# Mutating a minibinder against a DUF222 domain-containing protein

The target was a DUF222 domain-containing protein from *Mycolicibacterium mucogenicum*.

Target sequence: MGLTDPAAVEEAYAAYEAAQARLATLDYSGLPIAALLGLLSRRETLRCTAEAVDHQILTAAQTQATAKEIGAKDWPEVLHVRHRISREEARRRVRDTDNLGPRSAITGEPLGPVWELVAAAVAEGAINAEHIAVITWFFGKLPLWAADPI

Starting binder: QLTPRQRLQYLAVELIKAYAKRLLNGGDEEDEEEFEDLVAEFAEALKDALGEDFEADDADDFVDALEAIV

Backbone model:
Amino acid sequence: MGLTDPAAVEEAYAAYEAAQARLATLDYSGLPIAALLGLLSRRETLRCTAEAVDHQILTAAQTQATAKEIGAKDWPEVLHVRHRISREEARRRVRDTDNLGPRSAITGEPLGPVWELVAAAVAEGAINAEHIAVITWFFGKLPLWAADPI
Amino acid sequence: QLTPRQRLQYLAVELIKAYAKRLLNGGDEEDEEEFEDLVAEFAEALKDALGEDFEADDADDFVDALEAIV
């Protein structure tokens, strides 16, 4: 993890927003069906990878402040209000961030996410939020803590 | 080497990928074999991780949940 540079972050997001605006102006009607389906697949992959970036940002925010310090009772309420999403969706995003976001040891050393390999799959765009929900549900049923010696 | 929990994570992701590939390709023999092999590997990983708590249809429960999305 490199040194945070606010100007670099701003520049990257400005470039991203400009690219997205450009994509919105394109005329897709002349493309053959195979190309259109390919573009839909590419956009789905990007939608999946965007979740990984969200996990990083929300984790960083949670590390710096409690929800109460920013005027909300809990983090799902922060997202519910700021993003105009349902409380259920806000809870999903916070839960997924808890499992898939980066962590640090008490010494400051990076630990990686609780579900490091699932997080890697999200980052490469291989799985989506519905897949994460299945994994979360399934692993929540298992007594894995007893089988993983420390 | 993957811990038992990491192996389960890895195989869960591989099952999701193989499931999608199987649907995309119309369920040809090669994709079905790959998927069935991964289900068997996942069941073995569950058996290794759960020991006495392992139930024979645990891997099938995961697959059923994937099918419920589709």
């Amino acid at each position: 993890m490199g040194l945070t540079d606010p100007a670099a972050v701003e520049e990257a997001y400005a470039a991203y927003e400009a690219a997205q605006a450009r994509l919105a102006t394109l005329d897709y009607s002349g493309l053959p069906i195979a190309a259109l389906l390919g573009l839909l697949s590419r956009r789905e992959t990007l939608r999946c990878t965007a979740e990984a970036v969200d996990h990083q940002i929300l984790t960083a925010a949670q590390t710096q402040a409690t929800a109460k310090e920013i005027g909300a009772k809990d983090w799902p309420e922060v997202l519910h209000v700021r993003h105009r999403i349902s409380r259920e969706e806000a809870r999903r995003r916070v839960r997924d961030t808890d499992n898939l976001g980066p962590r640090s040891a008490i010494t400051g050393e990076p630990l990686g996410p609780v579900w490091e390999l699932v997080a890697a799959a999200v980052a490469e765009g291989a799985i989506n939020a519905e897949h994460i929900a299945v994994i979360t549900w399934f692993f929540g049923k298992l007594p894995l803590w007893a089988a993983d010696p420390i | 080497q993957l811990t038992p929990r990491q192996r389960l994570q890895y195989l869960a992701v591989e099952l999701i990928k193989a499931y999608a590939k199987r649907l995309l390709n119309g369920g040809d023999e090669e994709d079905e074999e790959e998927f069935e092999d991964l289900v068997a590997e996942f069941a073995e990983a569950l058996k290794d991780a759960l020991g006495e708590d392992f139930e024979a249809d645990d891997a099938d429960d995961f697959v059923d949940a994937l099918e419920a999305i589709v």

All structures and binding outcomes here were computed predictions, not experimental measurements.

## R5Q + D28P + F42L + V70Q

R5Q + D28P + F42L + V70Q: no real change in predicted binding. In the binder's first helix, Gln5 gave up the salt bridge that Arg5 made with target Asp148, while in the second, Leu42 only grazed target Phe138. Terminal Gln70 brushed target His131, and Pro28 lay off the interface. The salt bridge appeared dispensable, although new contacts, including binder Ala12 against target Ile135, may have compensated. The starting design remained the running best.

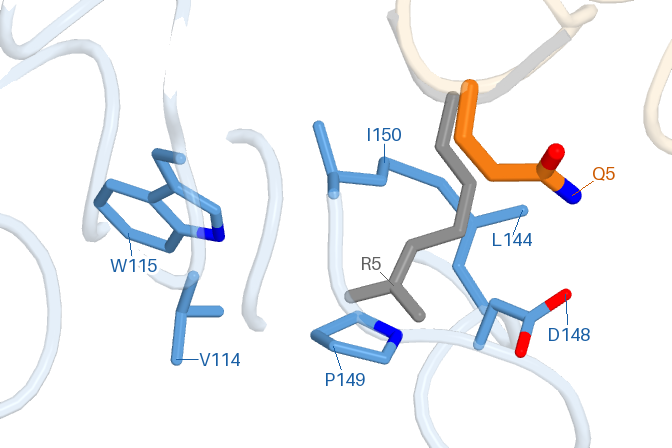
R5Q near target Leu144, Asp148 and Pro149, with the old side chain gray, the new one orange and target residues blue. Here and below, any dashes link polar atoms that lie close in one sampled model; the text follows the consensus of the predictions, so the two can differ.

## L2V + V13S + A49K + L66V

It seemed that L2V + V13S + A49K + L66V, placed in the running best, was very unfavorable to predicted binding. The binder's smaller side chains loosened their hold on the target: Val2 left Leu117, Ser13 scarcely reached Ala121, and Val66 drew back from Val134. Binder Lys49 added a salt bridge to target Asp148 and a hydrogen bond to the Ala146 backbone, apparently too little to offset the lost nonpolar packing.

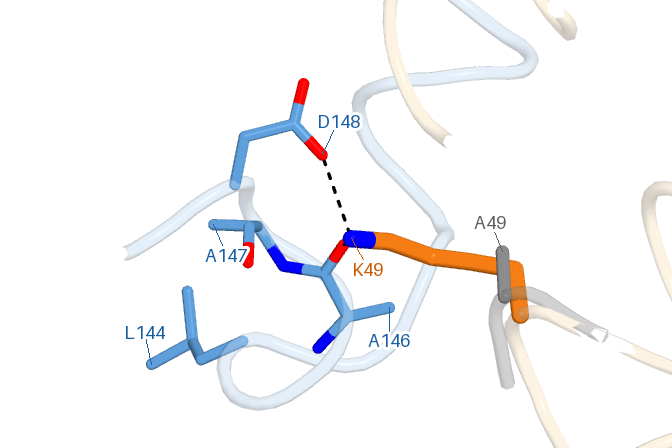
A49K with target Leu144, Ala146, Ala147 and Asp148.

## R5P + Q6L + Q9N + F62M

The set R5P + Q6L + Q9N + F62M fell far below the running best in predicted binding. Binder Gln9, in helix 1, had hydrogen-bonded to the backbone of target Glu116 and Leu117. Asparagine, a carbon shorter, made neither bond. In helix 3, Met62 lost the contact Phe62 had with target Ile135. Pro5 dropped the salt bridge and may have disturbed its helix, while Leu6 stayed peripheral.

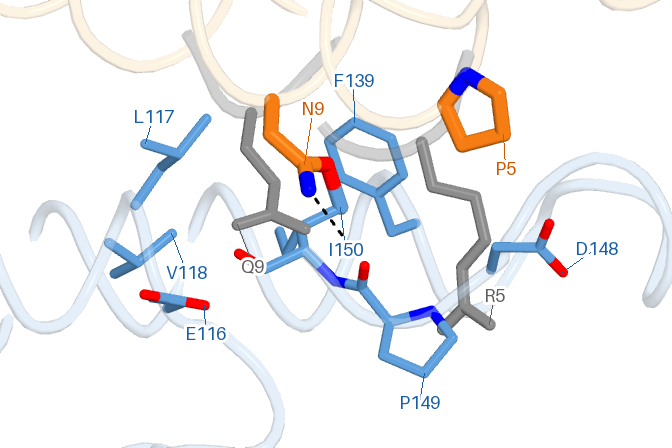
Q9N and R5P with target Glu116, Leu117, Val118 and Asp148.

## R5N + A43D + D53E + D58Y

Edited by R5N + A43D + D53E + D58Y, the binder was expected to bind about as strongly, and the running best stood. Tyr58 extended from helix 3 onto target Phe138, Lys141 and Leu142, a patch Asp58 had hardly reached. Possibly offsetting this, Glu53 lost target Pro143 and Asn5 traded the salt bridge for packing on target Pro149. Asp43 made no lasting contact.

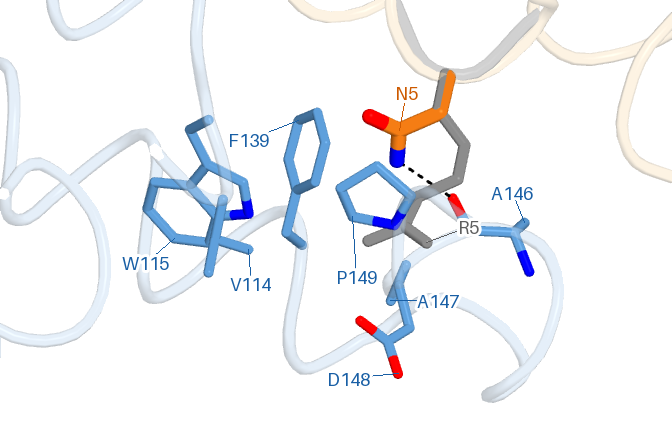
R5N with target Ala147, Asp148 and Pro149.

## Q9R + F42Y + L50Y + F62A

Q9R + F42Y + L50Y + F62A: a much worse binder by prediction. The complex could not be modelled reliably, so only the old contacts offered clues. Alanine removed the Phe62 ring that had covered target Val134, Ile135 and Phe138, and arginine displaced the Gln9 amide. The tyrosines also brought hydroxyls to binder positions that had faced nonpolar target residues.

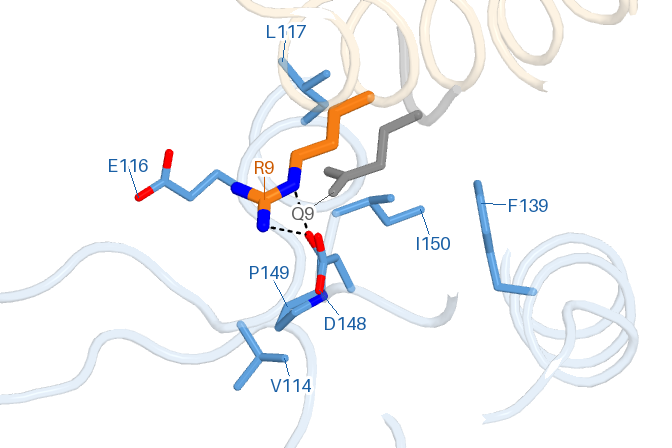
Q9R with target Glu116, Leu117 and Phe139.

## A12K + V13T + I16T + I69V

Placed in the running best, A12K + V13T + I16T + I69V appeared highly unfavorable to predicted binding. No dependable arrangement emerged. Binder Ala12, Val13 and Ile16 had presented a nonpolar face toward target Ala121, Ile127 and Ile135, so adding a charge and hydroxyls there was a plausible cause. The effect of trimming Ile69, beside target Val134, could not be separated.

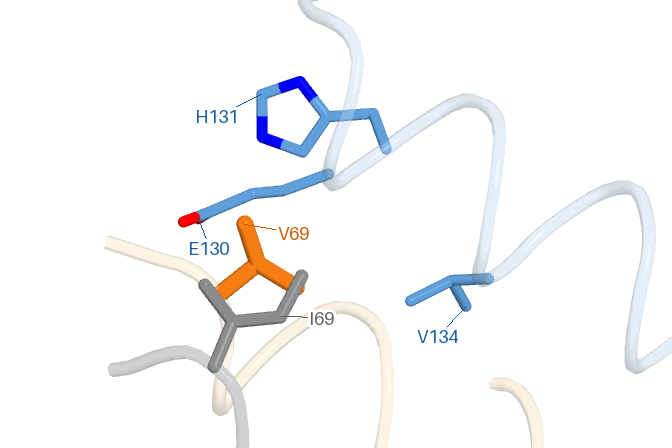
I69V with target Glu130, His131 and Val134.

## A12M + L50F + D58Y + I69V

The set A12M + L50F + D58Y + I69V outperformed the running best in predicted binding and replaced it. Where Ala12 had scarcely reached the target, Met12 lay against Ile135, Phe138 and Phe139; a long, flexible, nonpolar side chain plausibly filled spare room. Phe50 exchanged target Pro143 for Trp145, Tyr58 again covered target Phe138, Lys141 and Leu142, and Val69 let go of target His131. Binder Gln9 gained a hydrogen bond to the target's Val118 backbone, while Arg5 lost its salt bridge. Broader hydrophobic packing was the likely benefit, though no mutation was tested alone.

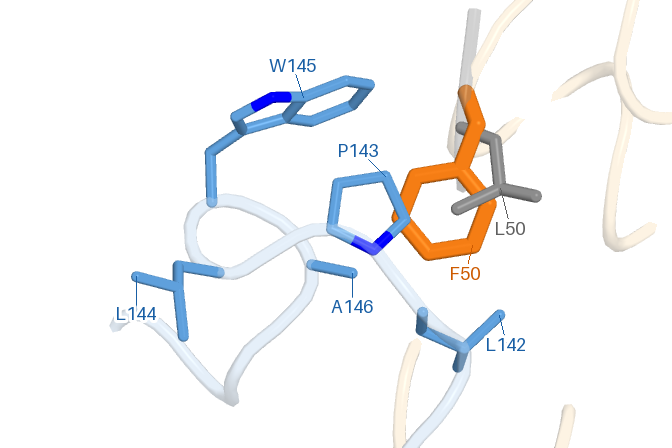
L50F with target Leu142, Pro143 and Trp145.

## M12L + F50L + D61Y + F62M

With M12L + F50L + D61Y + F62M, the new running best was expected to bind far less strongly. Leu12 kept the same target partners as methionine, and Leu50 still reached target Trp145. The clearer losses lay in helix 3: Tyr61 abolished the Asp61 salt bridge to target Lys141, Met62 left target Val134 and Ile135, and neighboring Tyr58 slipped off target Phe138 and Lys141.

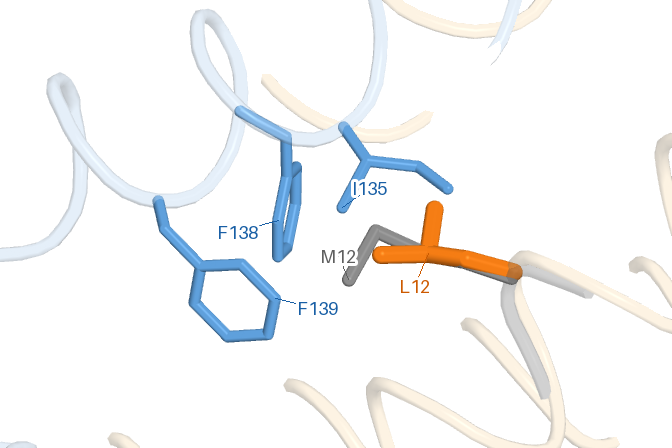
M12L with target Ile135, Phe138 and Phe139.

## T3V + Q9H + Y10W + F50W

T3V + Q9H + Y10W + F50W: a far poorer binder in the model. His9 still packed against target Trp115, Val118 and Phe139 but made none of glutamine's backbone hydrogen bonds, suggesting that occupying this site was insufficient. Trp50 added a contact with target Ala146, while Val3 and Trp10 offered the interface little.

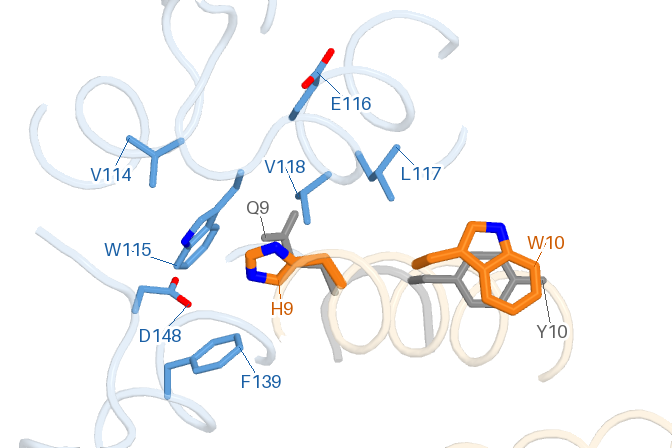
Q9H and Y10W with target Trp115, Glu116, Leu117 and Val118.

## Q9N + Y10H + Y58L + V69I

It seemed that Q9N + Y10H + Y58L + V69I was strongly unfavorable to predicted binding. Asn9 again made no hydrogen bonds to the target backbone, probably for lack of reach. Leu58 retained target Phe138 but lost Lys141 and Leu142, which the broader tyrosine had spanned. His10 and Ile69 left their contacts essentially unchanged.

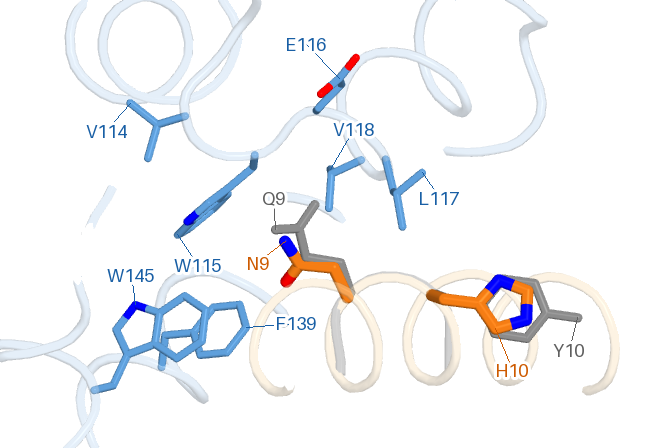
Q9N and Y10H with target Glu116, Leu117, Val118 and Phe139.

## L8Y + K17E + F54Y + V69I

In predicted binding, L8Y + K17E + F54Y + V69I trailed the running best by a wide margin. Glu17 replaced the helix 1 salt bridge to target Glu124 with a potentially repulsive like charge. Tyr8 and Tyr54 both gained packing on target Leu142, but Ile69 lost target Val134. Binder Gln9, though unmutated, lost its bonds to target Glu116 and Val118, perhaps because added bulk shifted the helix.

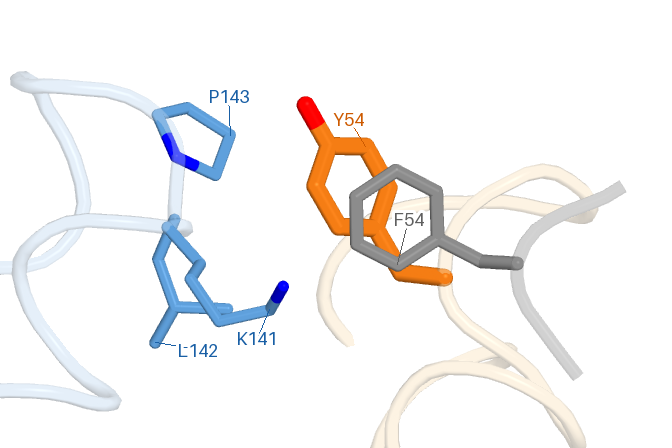
F54Y with target Lys141, Leu142 and Pro143.

## F42D + F54M + F62L + L66K

Once edited by F42D + F54M + F62L + L66K, the binder was predicted to bind much less strongly. Its placement on the target was uncertain. The mutations removed the rings that had met target Phe138 and Pro143 and put charges at formerly hydrophobic binder positions 42 and 66, which could have damaged both the interface and the binder's own fold.

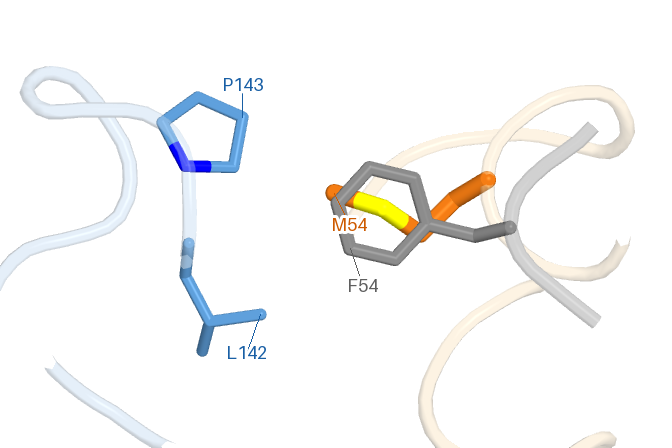
F54M with target Leu142 and Pro143.

## L8F + Q9R + F50Y + A65R

L8F + Q9R + F50Y + A65R: a much weaker predicted binder. Arg9 only skimmed target Trp115 and Phe139, with no backbone hydrogen bonds. Phe8 reached target Phe138 and Phe139, but binder Phe42 lost its hold on Phe138. Tyr50 swapped target Trp145 for Ala146, and Arg65 added target Val134. The new packing apparently could not replace what Gln9 had supplied.

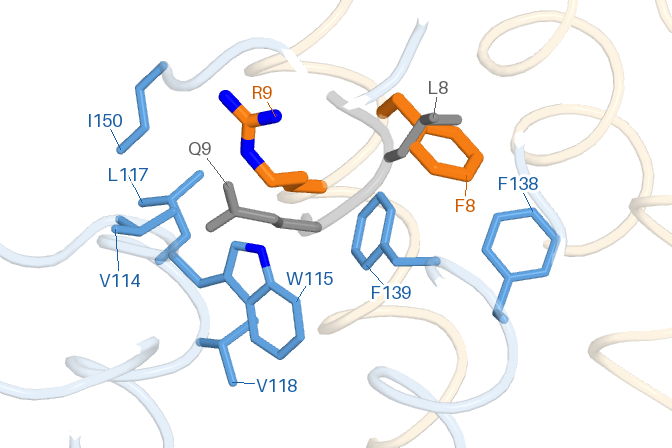
Q9R and L8F with target Trp115, Leu117, Phe138 and Phe139.

## T3W + L46I + F50L + A65M

In the running best, T3W + L46I + F50L + A65M seemed inconsequential for predicted binding and was not carried forward. Ile46 packed on target Phe138 as leucine had, Leu50 traded target Leu142 for Pro143, and Met65 added target Val134 to its Trp137 contact. Trp3 stayed clear of the target. These interface positions appeared to tolerate exchanges among nonpolar side chains.

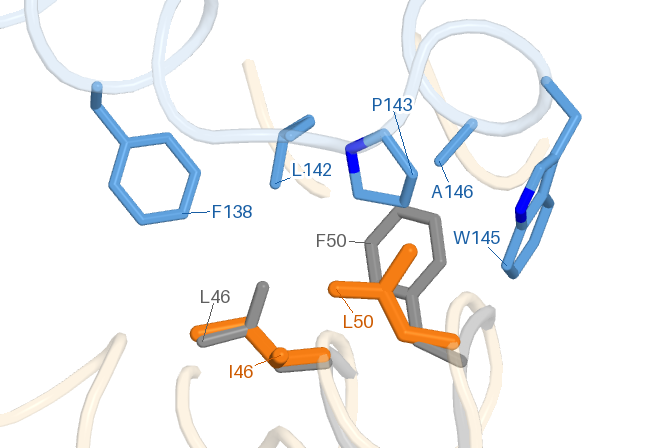
F50L and L46I with target Phe138, Leu142, Pro143 and Trp145.

## R5I + Y10R + Y58F + F62D

The set R5I + Y10R + Y58F + F62D greatly underperformed the running best in predicted binding. Asp62 formed a salt bridge with target Lys141, but binder Asp61 lost its own, and position 62 no longer covered target Val134 and Ile135. Replacing a ring with a charge on this hydrophobic patch was the likeliest cost. Phe58 preserved the tyrosine's packing, while Ile5 and Arg10 remained marginal.

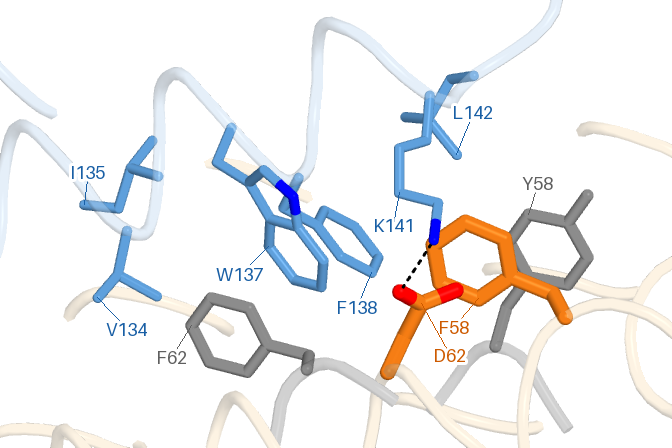
Y58F and F62D with target Val134, Ile135, Phe138 and Lys141.

## L2F + I16Q + D61Y + F62I

Given L2F + I16Q + D61Y + F62I, the binder was expected to bind far more weakly. No trustworthy model of the complex resulted. Gln16 made polar a position that had packed on target Ile127, His131 and Ile135, Tyr61 removed the charge paired with target Lys141, and Ile62 lacked the aromatic ring. Any of these, or the bulkier Phe2 near target Leu117, could have contributed.

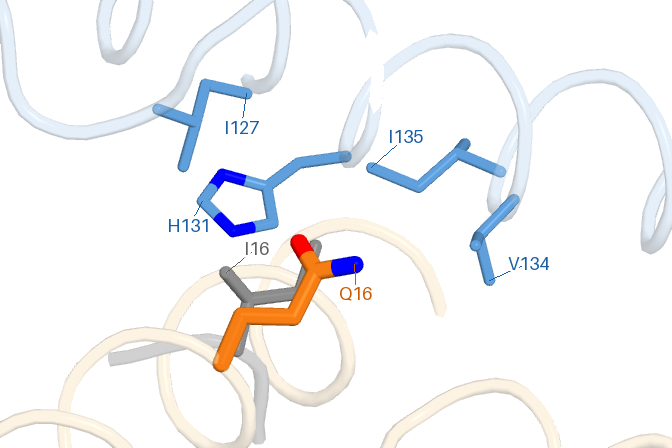
I16Q with target Ile127, His131, Val134 and Ile135.

## E29D + V39I + F50L + V70Q

E29D + V39I + F50L + V70Q: a better predicted binder, which became the running best. Terminal Gln70 hydrogen-bonded to target His131, where valine had only packed. Leu50 met target Pro143 and Trp145, and binder Asp53 took over the Pro143 contact from Phe54. Asp29 and Ile39 had no lasting target contacts, so any effect was presumably indirect. The new hydrogen bond may have helped, but V70Q and F50L had each appeared in neutral candidates, leaving the source of the gain unresolved.

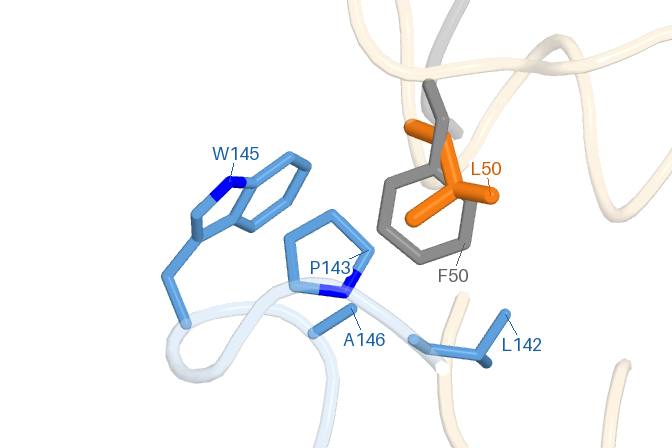
F50L with target Leu142, Pro143 and Trp145.

## R5L + I16H + F42Y + A65I

It appeared that R5L + I16H + F42Y + A65I, placed in this running best, was very unfavorable to predicted binding. His16 lost target Ile127 and brought a polar ring against target Val134 and Ile135, probably a poor match. Leu5 lost the hydrogen bond Arg5 now made to the target's Trp145 backbone. Tyr42 kept target Phe138 and Ile65 gained target Val134, so the contacts only partly explained so large a drop.

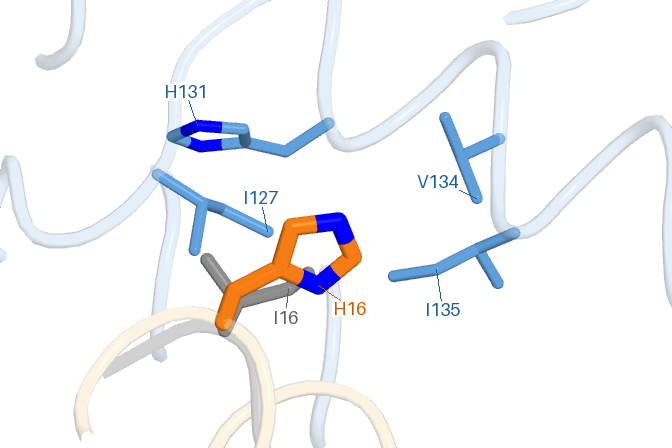
I16H with target Ile127, His131, Val134 and Ile135.

## R5P + K17A + L46M + D53N

The set R5P + K17A + L46M + D53N underperformed the running best in predicted binding. Ala17 gave up the salt bridge to target Glu124, and both Pro5 and Asn53 lost hydrogen bonds to target Trp145. Met46 still packed on target Phe138, so the missing polar contacts were the more likely cause.

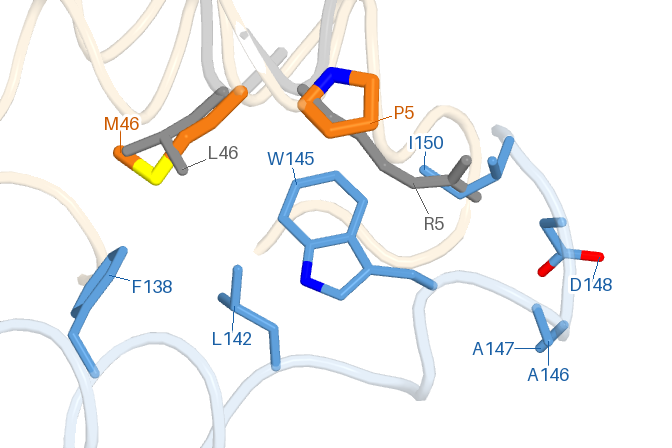
R5P and L46M with target Phe138, Trp145 and Ala146.

## The overall best design

The best candidate carried A12M + E29D + V39I + D58Y + I69V + V70Q, with position 50 back at leucine. It was predicted to bind better than the starting design, through a confidently modelled interface.

Final binder: QLTPRQRLQYLMVELIKAYAKRLLNGGDDEDEEEFEDLIAEFAEALKDALGEDFEADYADDFVDALEAVQ

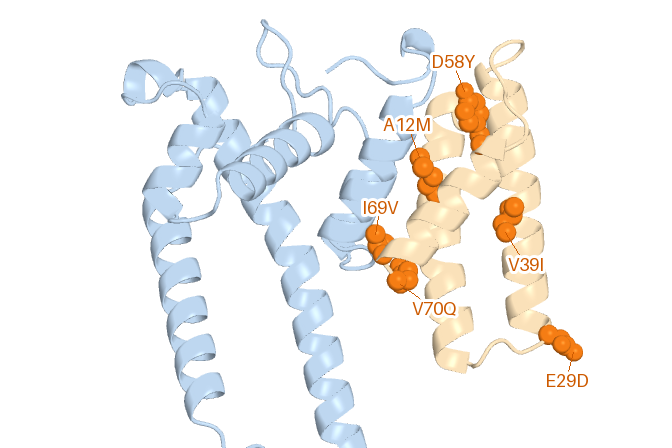
The whole final complex, with the target pale blue, the binder pale orange and side chains that differ from the start as orange spheres.

## What the target wanted from a binder

The predictions favored a hydrophobic center over target Val134, Ile135, Phe138 and Phe139, with polar contacts around it. Binder Gln9, hydrogen-bonded to the backbone of target Glu116, Leu117 and Val118, stood out alongside nonpolar Ile16 and aromatic Phe62. Every candidate that changed one of these fared far worse, although other mutations always came with it.

The favored packing also used a long nonpolar side chain at binder position 12, a ring at 58, and hydrophobic residues at 13, 42, 46 and 50. At the rim, the predictions favored Lys17 opposite target Glu124, Asp61 opposite Lys141, Asp53 by Trp145 and Gln70 by His131. Binder positions 5, 50 and 65 accepted some variation.

The changes to avoid were shortening or enlarging Gln9, removing the Phe62 ring, breaking the Lys17 or Asp61 salt bridges, and placing polar or charged groups on the hydrophobic face. Extra contacts elsewhere did not make up for such losses in the predictions.